# Shaping a nanobody against ribosomal protein L7ae

The surface this nanobody covers on 50S ribosomal protein L7ae, from Oscillospiraceae, is mostly helical. Phenylalanines and leucines form an oily patch, with positively charged arginines and lysines around it.

Target sequence: MKNSKRRWRKVNDRLLNFLGLCRRAGKMKIGCDTVIESVELKNAKLVLLANDISENTKKKVISAISGTTYEILDYSKDELSFALGKTCAVLSVEDEGFAKKLSELISNKGGTLND

Starting nanobody: EVQLVESGGGLVQPGGSLRLSCAASGGIASIIELGWFRQAPGKEREFVAAIIFSIDFTAYADSVKGRFTISADNSKNTAYLQMNSLKPEDTAVYYCAKEPFFGLDDWGQGTLVTVSS

This is the structural model for those sequences.
Amino acid sequence: MKNSKRRWRKVNDRLLNFLGLCRRAGKMKIGCDTVIESVELKNAKLVLLANDISENTKKKVISAISGTTYEILDYSKDELSFALGKTCAVLSVEDEGFAKKLSELISNKGGTLND
Amino acid sequence: EVQLVESGGGLVQPGGSLRLSCAASGGIASIIELGWFRQAPGKEREFVAAIIFSIDFTAYADSVKGRFTISADNSKNTAYLQMNSLKPEDTAVYYCAKEPFFGLDDWGQGTLVTVSS
């Protein structure tokens, strides 16, 4: 029953690996309400959304984080949740260094192809 | 299937230094990310430091930032953790791991670091 063990092929995905590192370093918040709070406290440097986030949740988040940079990732909620080990449709990056590098990785990946 | 072997642990006085090594042994592998984690008795395993080779990026837990330095020798597939200004709370078994932590059953034996006067 260890369906995610060792066959998890996402290890070669640079962006997912970097997100995992960001979480392990304690520089990430996960969850709609938690991310909105982080933005209100001016701790969030970048907000990231899963590509299959519901329209209602997306509208709630975007309206609440007005003025904070956000990106929609080319990953589903399931892909993010599995990569991060926690249910995740919305996350924030709490560190400028991580945010800058993530923006670079997202730009490169958004060039159609990357891996 | 790459195996990672930790070494360099030992007993050291507070304020001392120690360098841990993490060597890839076994078949040839592309190591994208390598990290150090530690587990003190009765505590959960926690992140210490990591390096992502493809983007030349390093990160540290706040508790070790400024005291620990991760580095690597790419020609040997070996990473190092230089630990300076060691404190009793750094006492733990230290593990290295590759890739993100989604297969947590693959930990090695680790190397014990004891910081004690």
């Amino acid at each position: 029953m260890k369906n995610s063990k060792r066959r998890w092929r996402k290890v070669n995905d640079r962006l997912l690996n970097f997100l995992g590192l960001c979480r392990r370093a304690g520089k990430m918040k996960i969850g709609c309400d938690t991310v909105i709070e982080s933005v209100e406290l001016k701790n969030a440097k970048l907000v990231l959304l899963a590509n299959d986030i519901s329209e209602n949740t997306k509208k709630k988040v975007i309206s609440a984080i007005s003025g904070t940079t956000y990106e929609i990732l080319d990953y589903s909620k399931d892909e993010l949740s599995f990569a991060l080990g926690k249910t995740c449709a919305v996350l924030s990056v709490e560190d400028e260094g991580f945010a800058k590098k993530l923006s670079e990785l997202i730009s490169n990946k958004g060039g159609t192809l990357n891996d | 299937e790459v195996q990672l072997v930790e070494s360099g642990g030992g007993l050291v006085q507070p304020g001392g230094s120690l360098r841990l090594s993490c060597a890839a042994s076994g078949g040839i592998a592309s190591i994208i990310e390598l990290g150090w984690f530690r587990q003190a008795p009765g505590k959960e395993r926690e992140f210490v430091a990591a390096i992502i080779f493809s983007i030349d990026f390093t990160a540290y837990a706040d508790s070790v930032k400024g005291r620990f330095t991760i580095s690597a020798d790419n020609s040997k597939n070996t990473a190092y953790l230089q630990m300076n200004s060691l404190k009793p709370e750094d006492t733990a078994v230290y593990y290295c791991a590759k890739e993100p932590f989604f297969g947590l059953d693959d930990w090695g034996q680790g190397t014990l670091v004891t910081v004690s006067s």

All structures and outcomes here are computed predictions, judged at the interface, and none is a measurement. Residues are numbered sequentially along each chain, without an antibody numbering scheme.

At the outset, the binder's CDR2 loop lies across target Phe18, Leu21 and Phe98, while CDR3 reaches target Phe82 and Ala83. Each design changes the best nanobody so far, called the reference, and is compared with it.

## Design 1

Changing alanine 59 to valine and phenylalanine 102 to lysine is predicted to diminish binding sharply. Binder Ala59 touches target Phe98 in the reference, and binder Phe102 meets Phe82 and Ala83, but the variant cannot be placed reliably. Lysine may suit that nonpolar spot poorly, though the two changes cannot be separated.

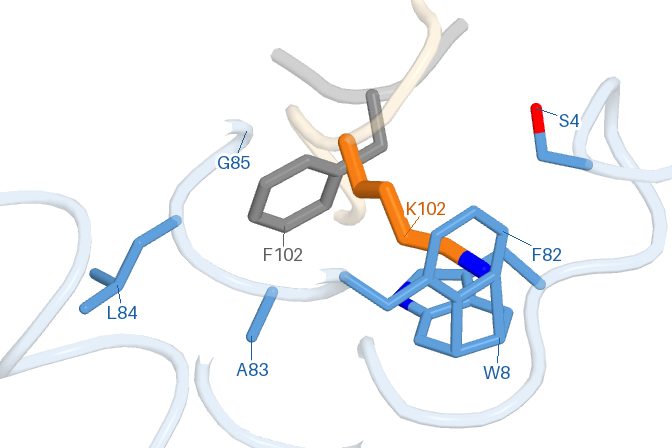
Phenylalanine 102 to lysine, overlaid on the earlier pose near target Phe82 and Ala83, with the old side chain gray, the new one orange and target residues blue. Each close-up shows one of several predicted models, with close polar atoms joined by dashes; only those that persist from model to model count as bonds in the text.

## Design 2

With serine 54 to tryptophan and aspartate 105 to glutamine, the nanobody is predicted to bind more tightly. In CDR2, the serine's hydrogen bond to target Arg14 gives way to a broad ring lying against Arg14 and Leu105. Binder Phe101 also gains contact with target Leu21 and Arg24.

Binder position 105 makes no lasting contact either way, so tryptophan is the likelier contributor. Both changes enter the reference.

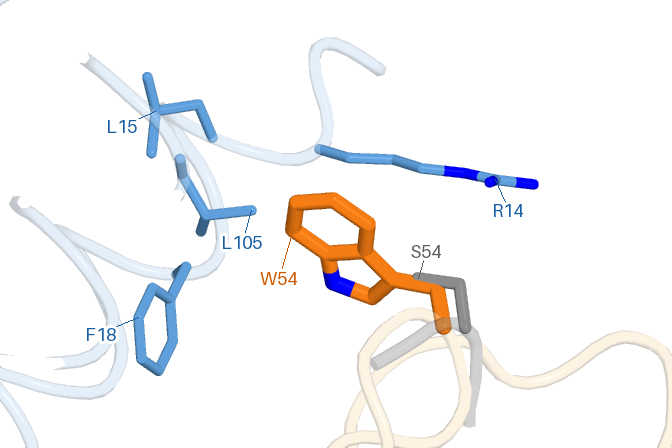
Serine 54 to tryptophan, beside target Arg14, Phe18 and Leu105.

## Design 3

Phenylalanine 102 to tyrosine leaves predicted binding essentially unchanged. This CDR3 ring now sits against target Asn17 and Ala83, and with the added hydroxyl it keeps only Asn17. The Ala83 contact seems dispensable here, and the reference stays.

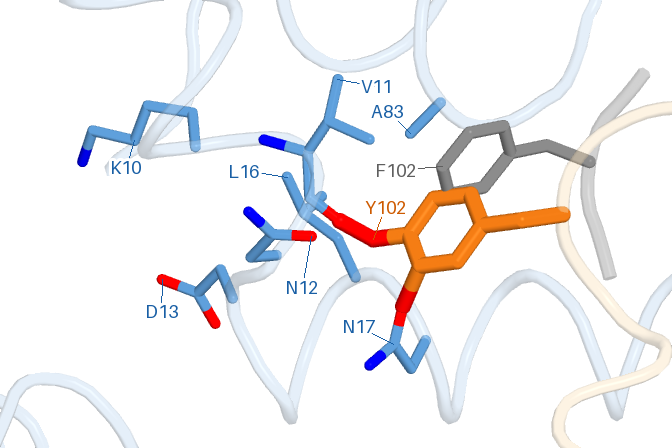
Phenylalanine 102 to tyrosine, near target Asn17 and Ala83.

## Design 4

Glutamate 33 to lysine is predicted to weaken binding greatly. The CDR1 glutamate rests against target Asn17, whereas lysine leaves the model without a dependable binding position. Reversing the charge near target Arg14 plausibly introduces repulsion.

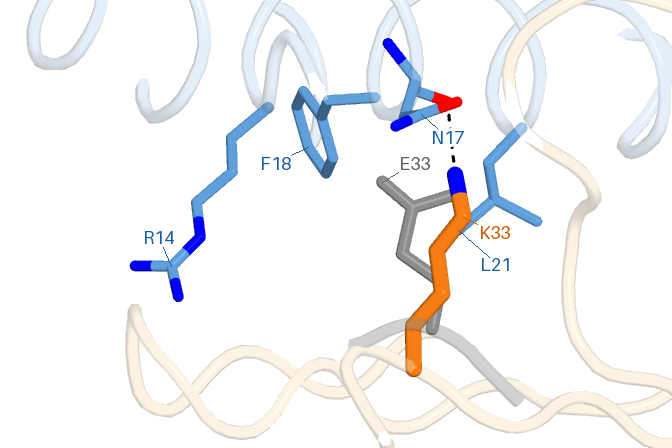
Glutamate 33 to lysine, among target Arg14, Asn17, Phe18 and Leu21.

## Design 5

Pairing glutamate 33 to arginine with proline 100 to valine brings a steep fall in predicted binding. Again no convincing complex emerges to preserve the contact with target Asn17. Binder Pro100 has no stable target contact, but may shape CDR3. Its role is unresolved, while the result fits a dislike of positive charge at binder position 33.

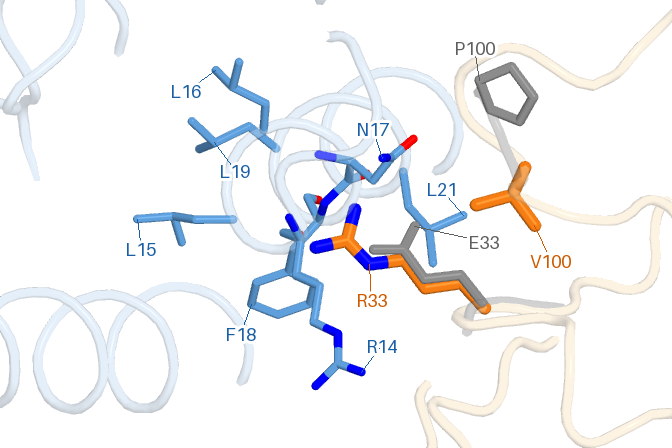
Glutamate 33 to arginine and proline 100 to valine, overlaid on the earlier pose near target Arg14, Asn17 and Phe18.

## Design 6

Isoleucine 52 to phenylalanine, together with phenylalanine 102 to valine, is predicted to bind about as well as the reference. The new ring at 52 keeps target Phe18 and Leu21 and adds Phe98, while valine retains Asn17 and Ala83. Touching more of the oily patch brings no net gain, and neither change is kept.

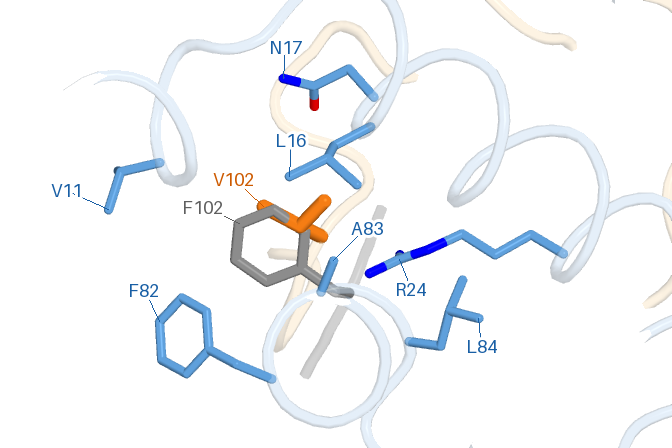
Phenylalanine 102 to valine, near target Asn17 and Ala83.

## Design 7

Changing phenylalanine 101 to isoleucine is predicted to diminish binding. The CDR3 ring spans target Gly20, Leu21 and Arg24, but isoleucine reaches only Arg24. A flat ring probably covers the helix better where glycine leaves room. Binder Lys65 also comes close to target Lys27, pairing like charges.

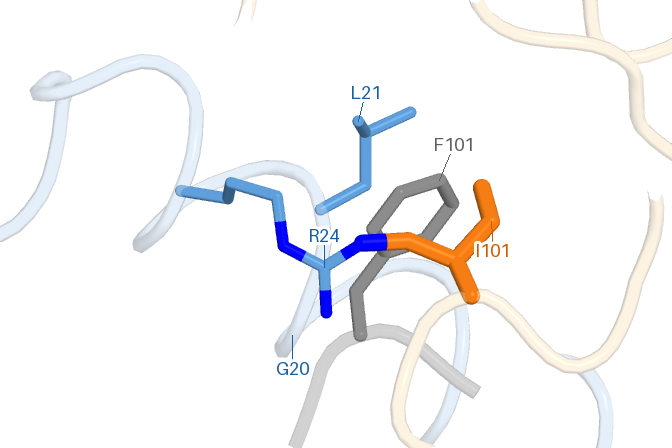
Phenylalanine 101 to isoleucine, facing target Gly20, Leu21 and Arg24.

## Design 8

The variant carrying isoleucine 55 to asparagine and phenylalanine 102 to tryptophan is predicted to bind more weakly. Binder Ile55 nestles among target Phe18, Lys101 and Leu105, whereas asparagine offers only a backbone hydrogen bond to Lys101. Tryptophan loses hold of target Asn17 and Ala83, and binder Lys65 again approaches target Lys27. Lost nonpolar contact at either site could be responsible.

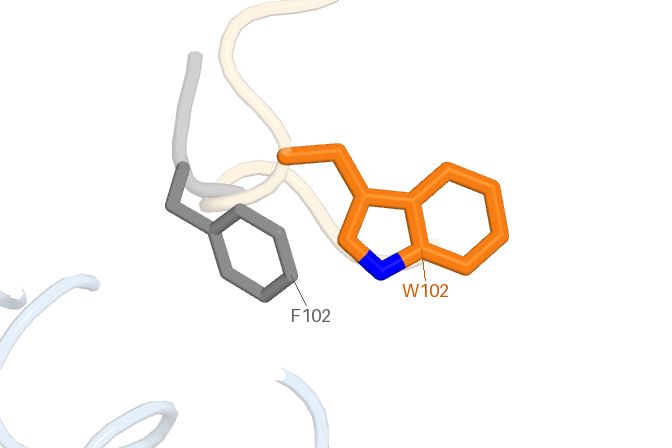
Phenylalanine 102 to tryptophan, with the old binder overlaid on the new pose and no target residue close enough to draw.

## Design 9

Predicted binding drops with isoleucine 52 to aspartate and tryptophan 54 to alanine. Aspartate gives up target Phe18 and Leu21, while alanine loses Leu105 and only grazes Arg14. The binder shifts, its Ile55 gaining a backbone hydrogen bond to target Lys101 and its Phe101 leaving Gly20 and Leu21. Either the missing ring or a charge beside the oily patch could explain the drop.

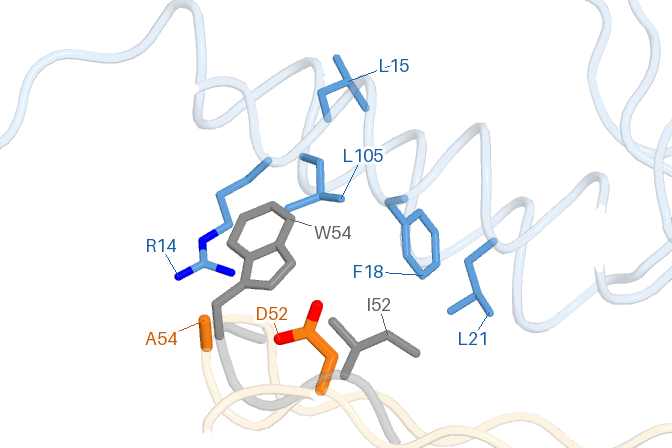
Isoleucine 52 to aspartate and tryptophan 54 to alanine, near target Arg14, Phe18, Leu21 and Leu105.

## Design 10

Phenylalanine 57 to leucine is predicted to diminish binding severely. This CDR2 ring fits among target Phe18, Gly97, Phe98 and Lys101, and with leucine the binder's placement becomes uncertain. Leucine is also hydrophobic, so the site probably needs the size and flat face of an aromatic ring.

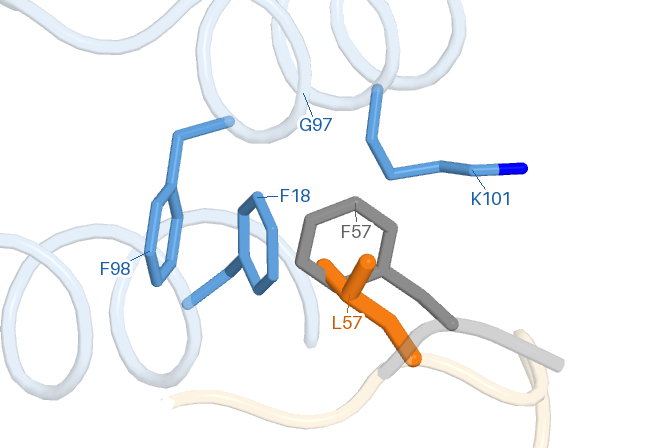
Phenylalanine 57 to leucine, among target Phe18, Gly97, Phe98 and Lys101.

## Design 11

Glutamate 33 to serine plus phenylalanine 102 to methionine makes little difference to predicted binding. Serine lets go of target Asn17, and methionine trades Asn17 and Ala83 for Phe82. A negative charge at binder position 33 therefore looks optional, at least in this pairing. The reference is retained.

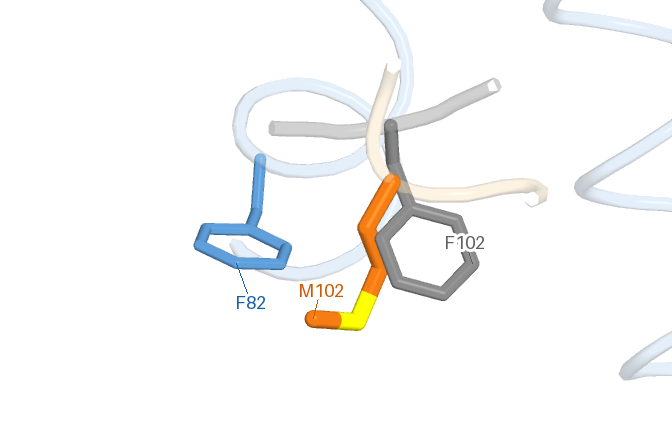
Phenylalanine 102 to methionine beside target Phe82, with the old binder overlaid on the new pose.

## Design 12

Combining glutamate 33 to tyrosine with tryptophan 54 to phenylalanine is predicted to loosen binding. Tyrosine keeps target Asn17, adds Phe18 and forms a hydrogen bond to the backbone of Arg14. The smaller ring at 54 still meets target Arg14 but misses Leu105. That lost reach may outweigh the new contacts, although tyrosine could carry its own cost.

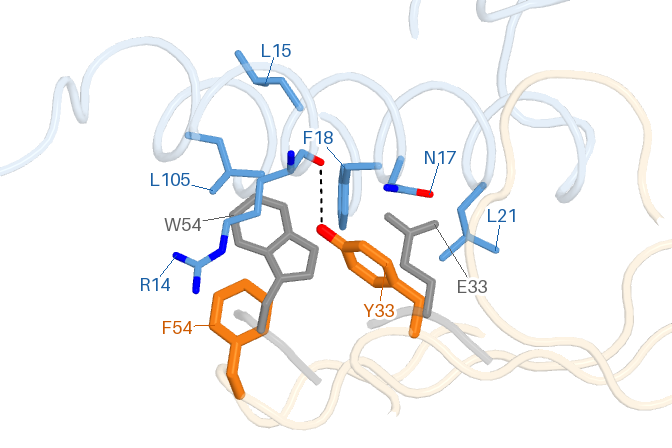
Glutamate 33 to tyrosine and tryptophan 54 to phenylalanine, near target Arg14, Asn17, Phe18 and Leu105.

## Design 13

After glutamate 33 to aspartate, predicted binding holds steady. The shorter side chain keeps its charge but only brushes target Asn17, and binder Phe101 loses contact with target Arg24. Neither loss seems costly, but the change is not carried forward.

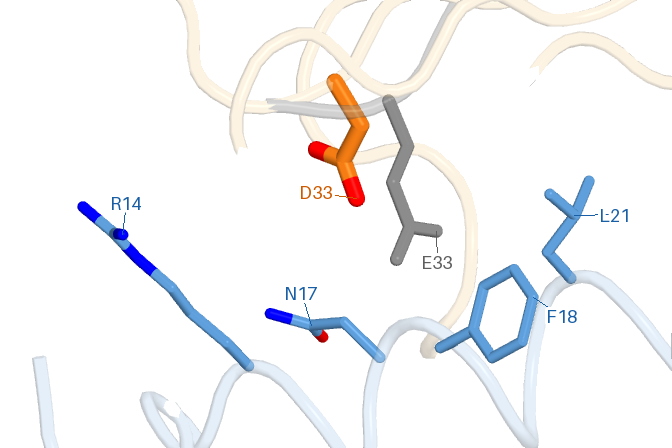
Glutamate 33 to aspartate, near target Arg14 and Asn17.

## Design 14

With glutamate 33 to methionine and tryptophan 54 to serine, the nanobody is predicted to bind far more weakly. Methionine preserves the contact with target Asn17, while serine abandons Leu105 and hardly reaches Arg14. Every design that removes the tryptophan has lost ground, suggesting that it matters, though each includes a second change.

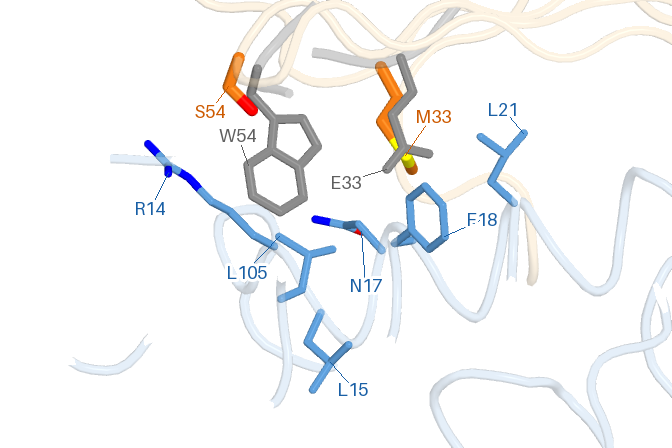
Glutamate 33 to methionine and tryptophan 54 to serine, near target Arg14, Asn17 and Leu105.

## Design 15

Isoleucine 32 to asparagine, alongside alanine 59 to valine, is predicted to boost binding. In CDR1, asparagine keeps isoleucine's contact with target Arg14 and adds a hydrogen bond, a natural role for an amide beside arginine. Valine touches target Phe98 as alanine does, and binder Glu99 gains contact with target Asn17.

Either change may contribute, and both join the reference. Valine's presence here also makes lysine the stronger suspect in design 1.

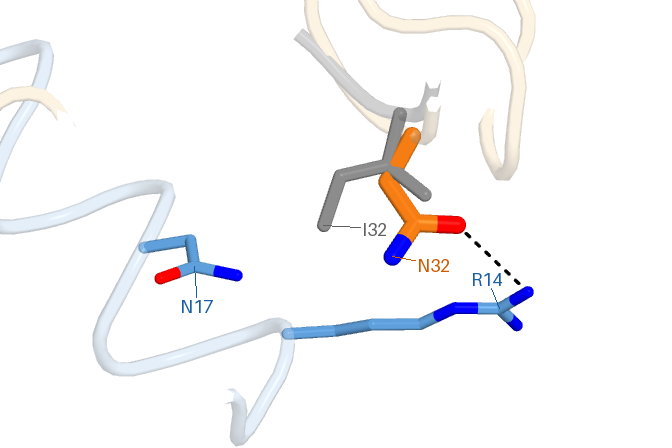
Isoleucine 32 to asparagine, beside target Arg14 and Asn17.

## Design 16

Changing isoleucine 52 to serine is predicted to tighten binding. Serine gives up target Phe18 and Leu21 without finding a steady partner. Binder Glu33 loses its contact with target Asn17 and a hydrogen bond to the Phe18 backbone, and now lies against Phe18 and Leu21.

These contacts do not readily explain the gain, though a small, neutral residue may let its neighbors settle. This design becomes the reference.

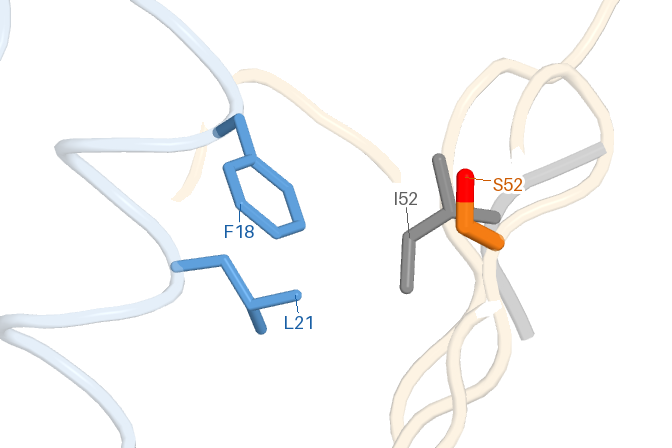
Isoleucine 52 to serine, facing target Phe18 and Leu21.

## Design 17

Asparagine 32 to proline with phenylalanine 102 to tyrosine is predicted to diminish binding greatly. Proline loses target Arg14, hydrogen bond included, and touches Asn17 instead. Binder Phe102 by now lies against target Gly20, Arg23, Arg24, Leu84 and Gly85. Tyrosine keeps only Arg23 and Leu84, adding a hydrogen bond between its backbone and that of Ala83.

The binder moves, gaining a backbone hydrogen bond to target Lys101, while its Trp54, Glu99 and Phe101 lose target Leu105, Asn17 and Leu21, respectively. Tyrosine is tolerated in design 3, which points toward proline, but its surroundings have since changed.

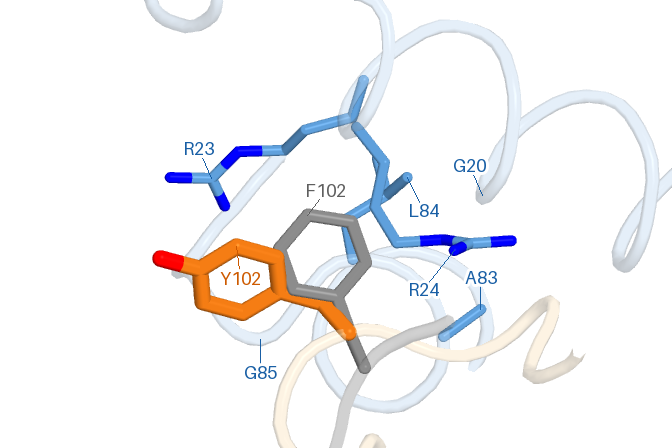
Phenylalanine 102 to tyrosine, near target Arg23, Ala83 and Leu84.

## Design 18

Isoleucine 55 to valine is predicted to bind much more weakly. Valine still meets target Phe18, Lys101 and Leu105, and adds a backbone hydrogen bond to Lys101. However, the binder shifts: its Asn32 loses target Arg14 entirely, and its Trp54 leaves Leu105 and picks up Asn17. Isoleucine's extra carbon may act as a spacer that keeps these neighbors aligned.

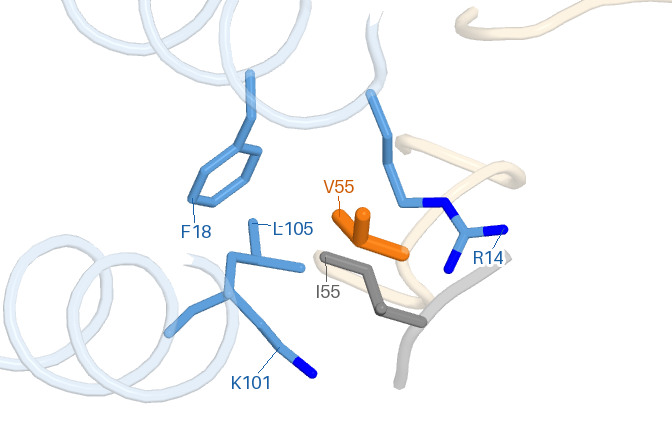
Isoleucine 55 to valine, among target Arg14, Phe18, Lys101 and Leu105.

## What this target wants

Design 16 is the best overall, with a confidently modelled interface and far tighter predicted binding than the starting nanobody. It carries Asn32, Ser52, Trp54, Val59 and Gln105.

Final nanobody: EVQLVESGGGLVQPGGSLRLSCAASGGIASINELGWFRQAPGKEREFVAAISFWIDFTVYADSVKGRFTISADNSKNTAYLQMNSLKPEDTAVYYCAKEPFFGLQDWGQGTLVTVSS

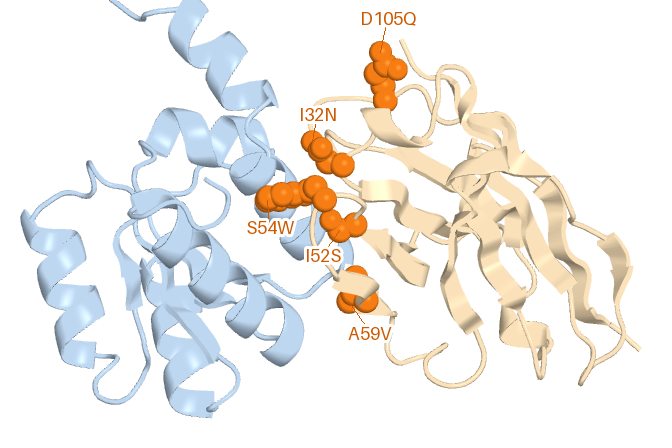
The final complex, with the target pale blue, the binder pale orange and side chains that differ from the start as orange spheres.

The predictions favor a precisely shaped hydrophobic CDR2. Binder Phe57 supplies an aromatic ring between target Phe18 and Phe98, Ile55 fits against Phe18, Lys101 and Leu105, and Trp54 bridges Arg14 and Leu105. Position 52 does best with a small, neutral serine. Binder Asn32 and Val59 are favored as a pair, offering a hydrogen bond to target Arg14 and nonpolar contact with Phe98.

In CDR3, the predictions favor binder Phe101 across target Gly20, Leu21 and Arg24. Position 102 tolerates several uncharged residues in earlier designs, though none improves on phenylalanine. In the framework, binder Phe37 and Phe47 meet target Arg24 and Ala25, and Asp62 forms a salt bridge with Lys27, but these positions are untested.

The predictions argue against positive charge at binder position 33 and against trimming the side chains at 55, 57 or 101. With less certainty, because the changes come in pairs, they also disfavor smaller residues at 54, proline at 32, aspartate at 52 and lysine at 102.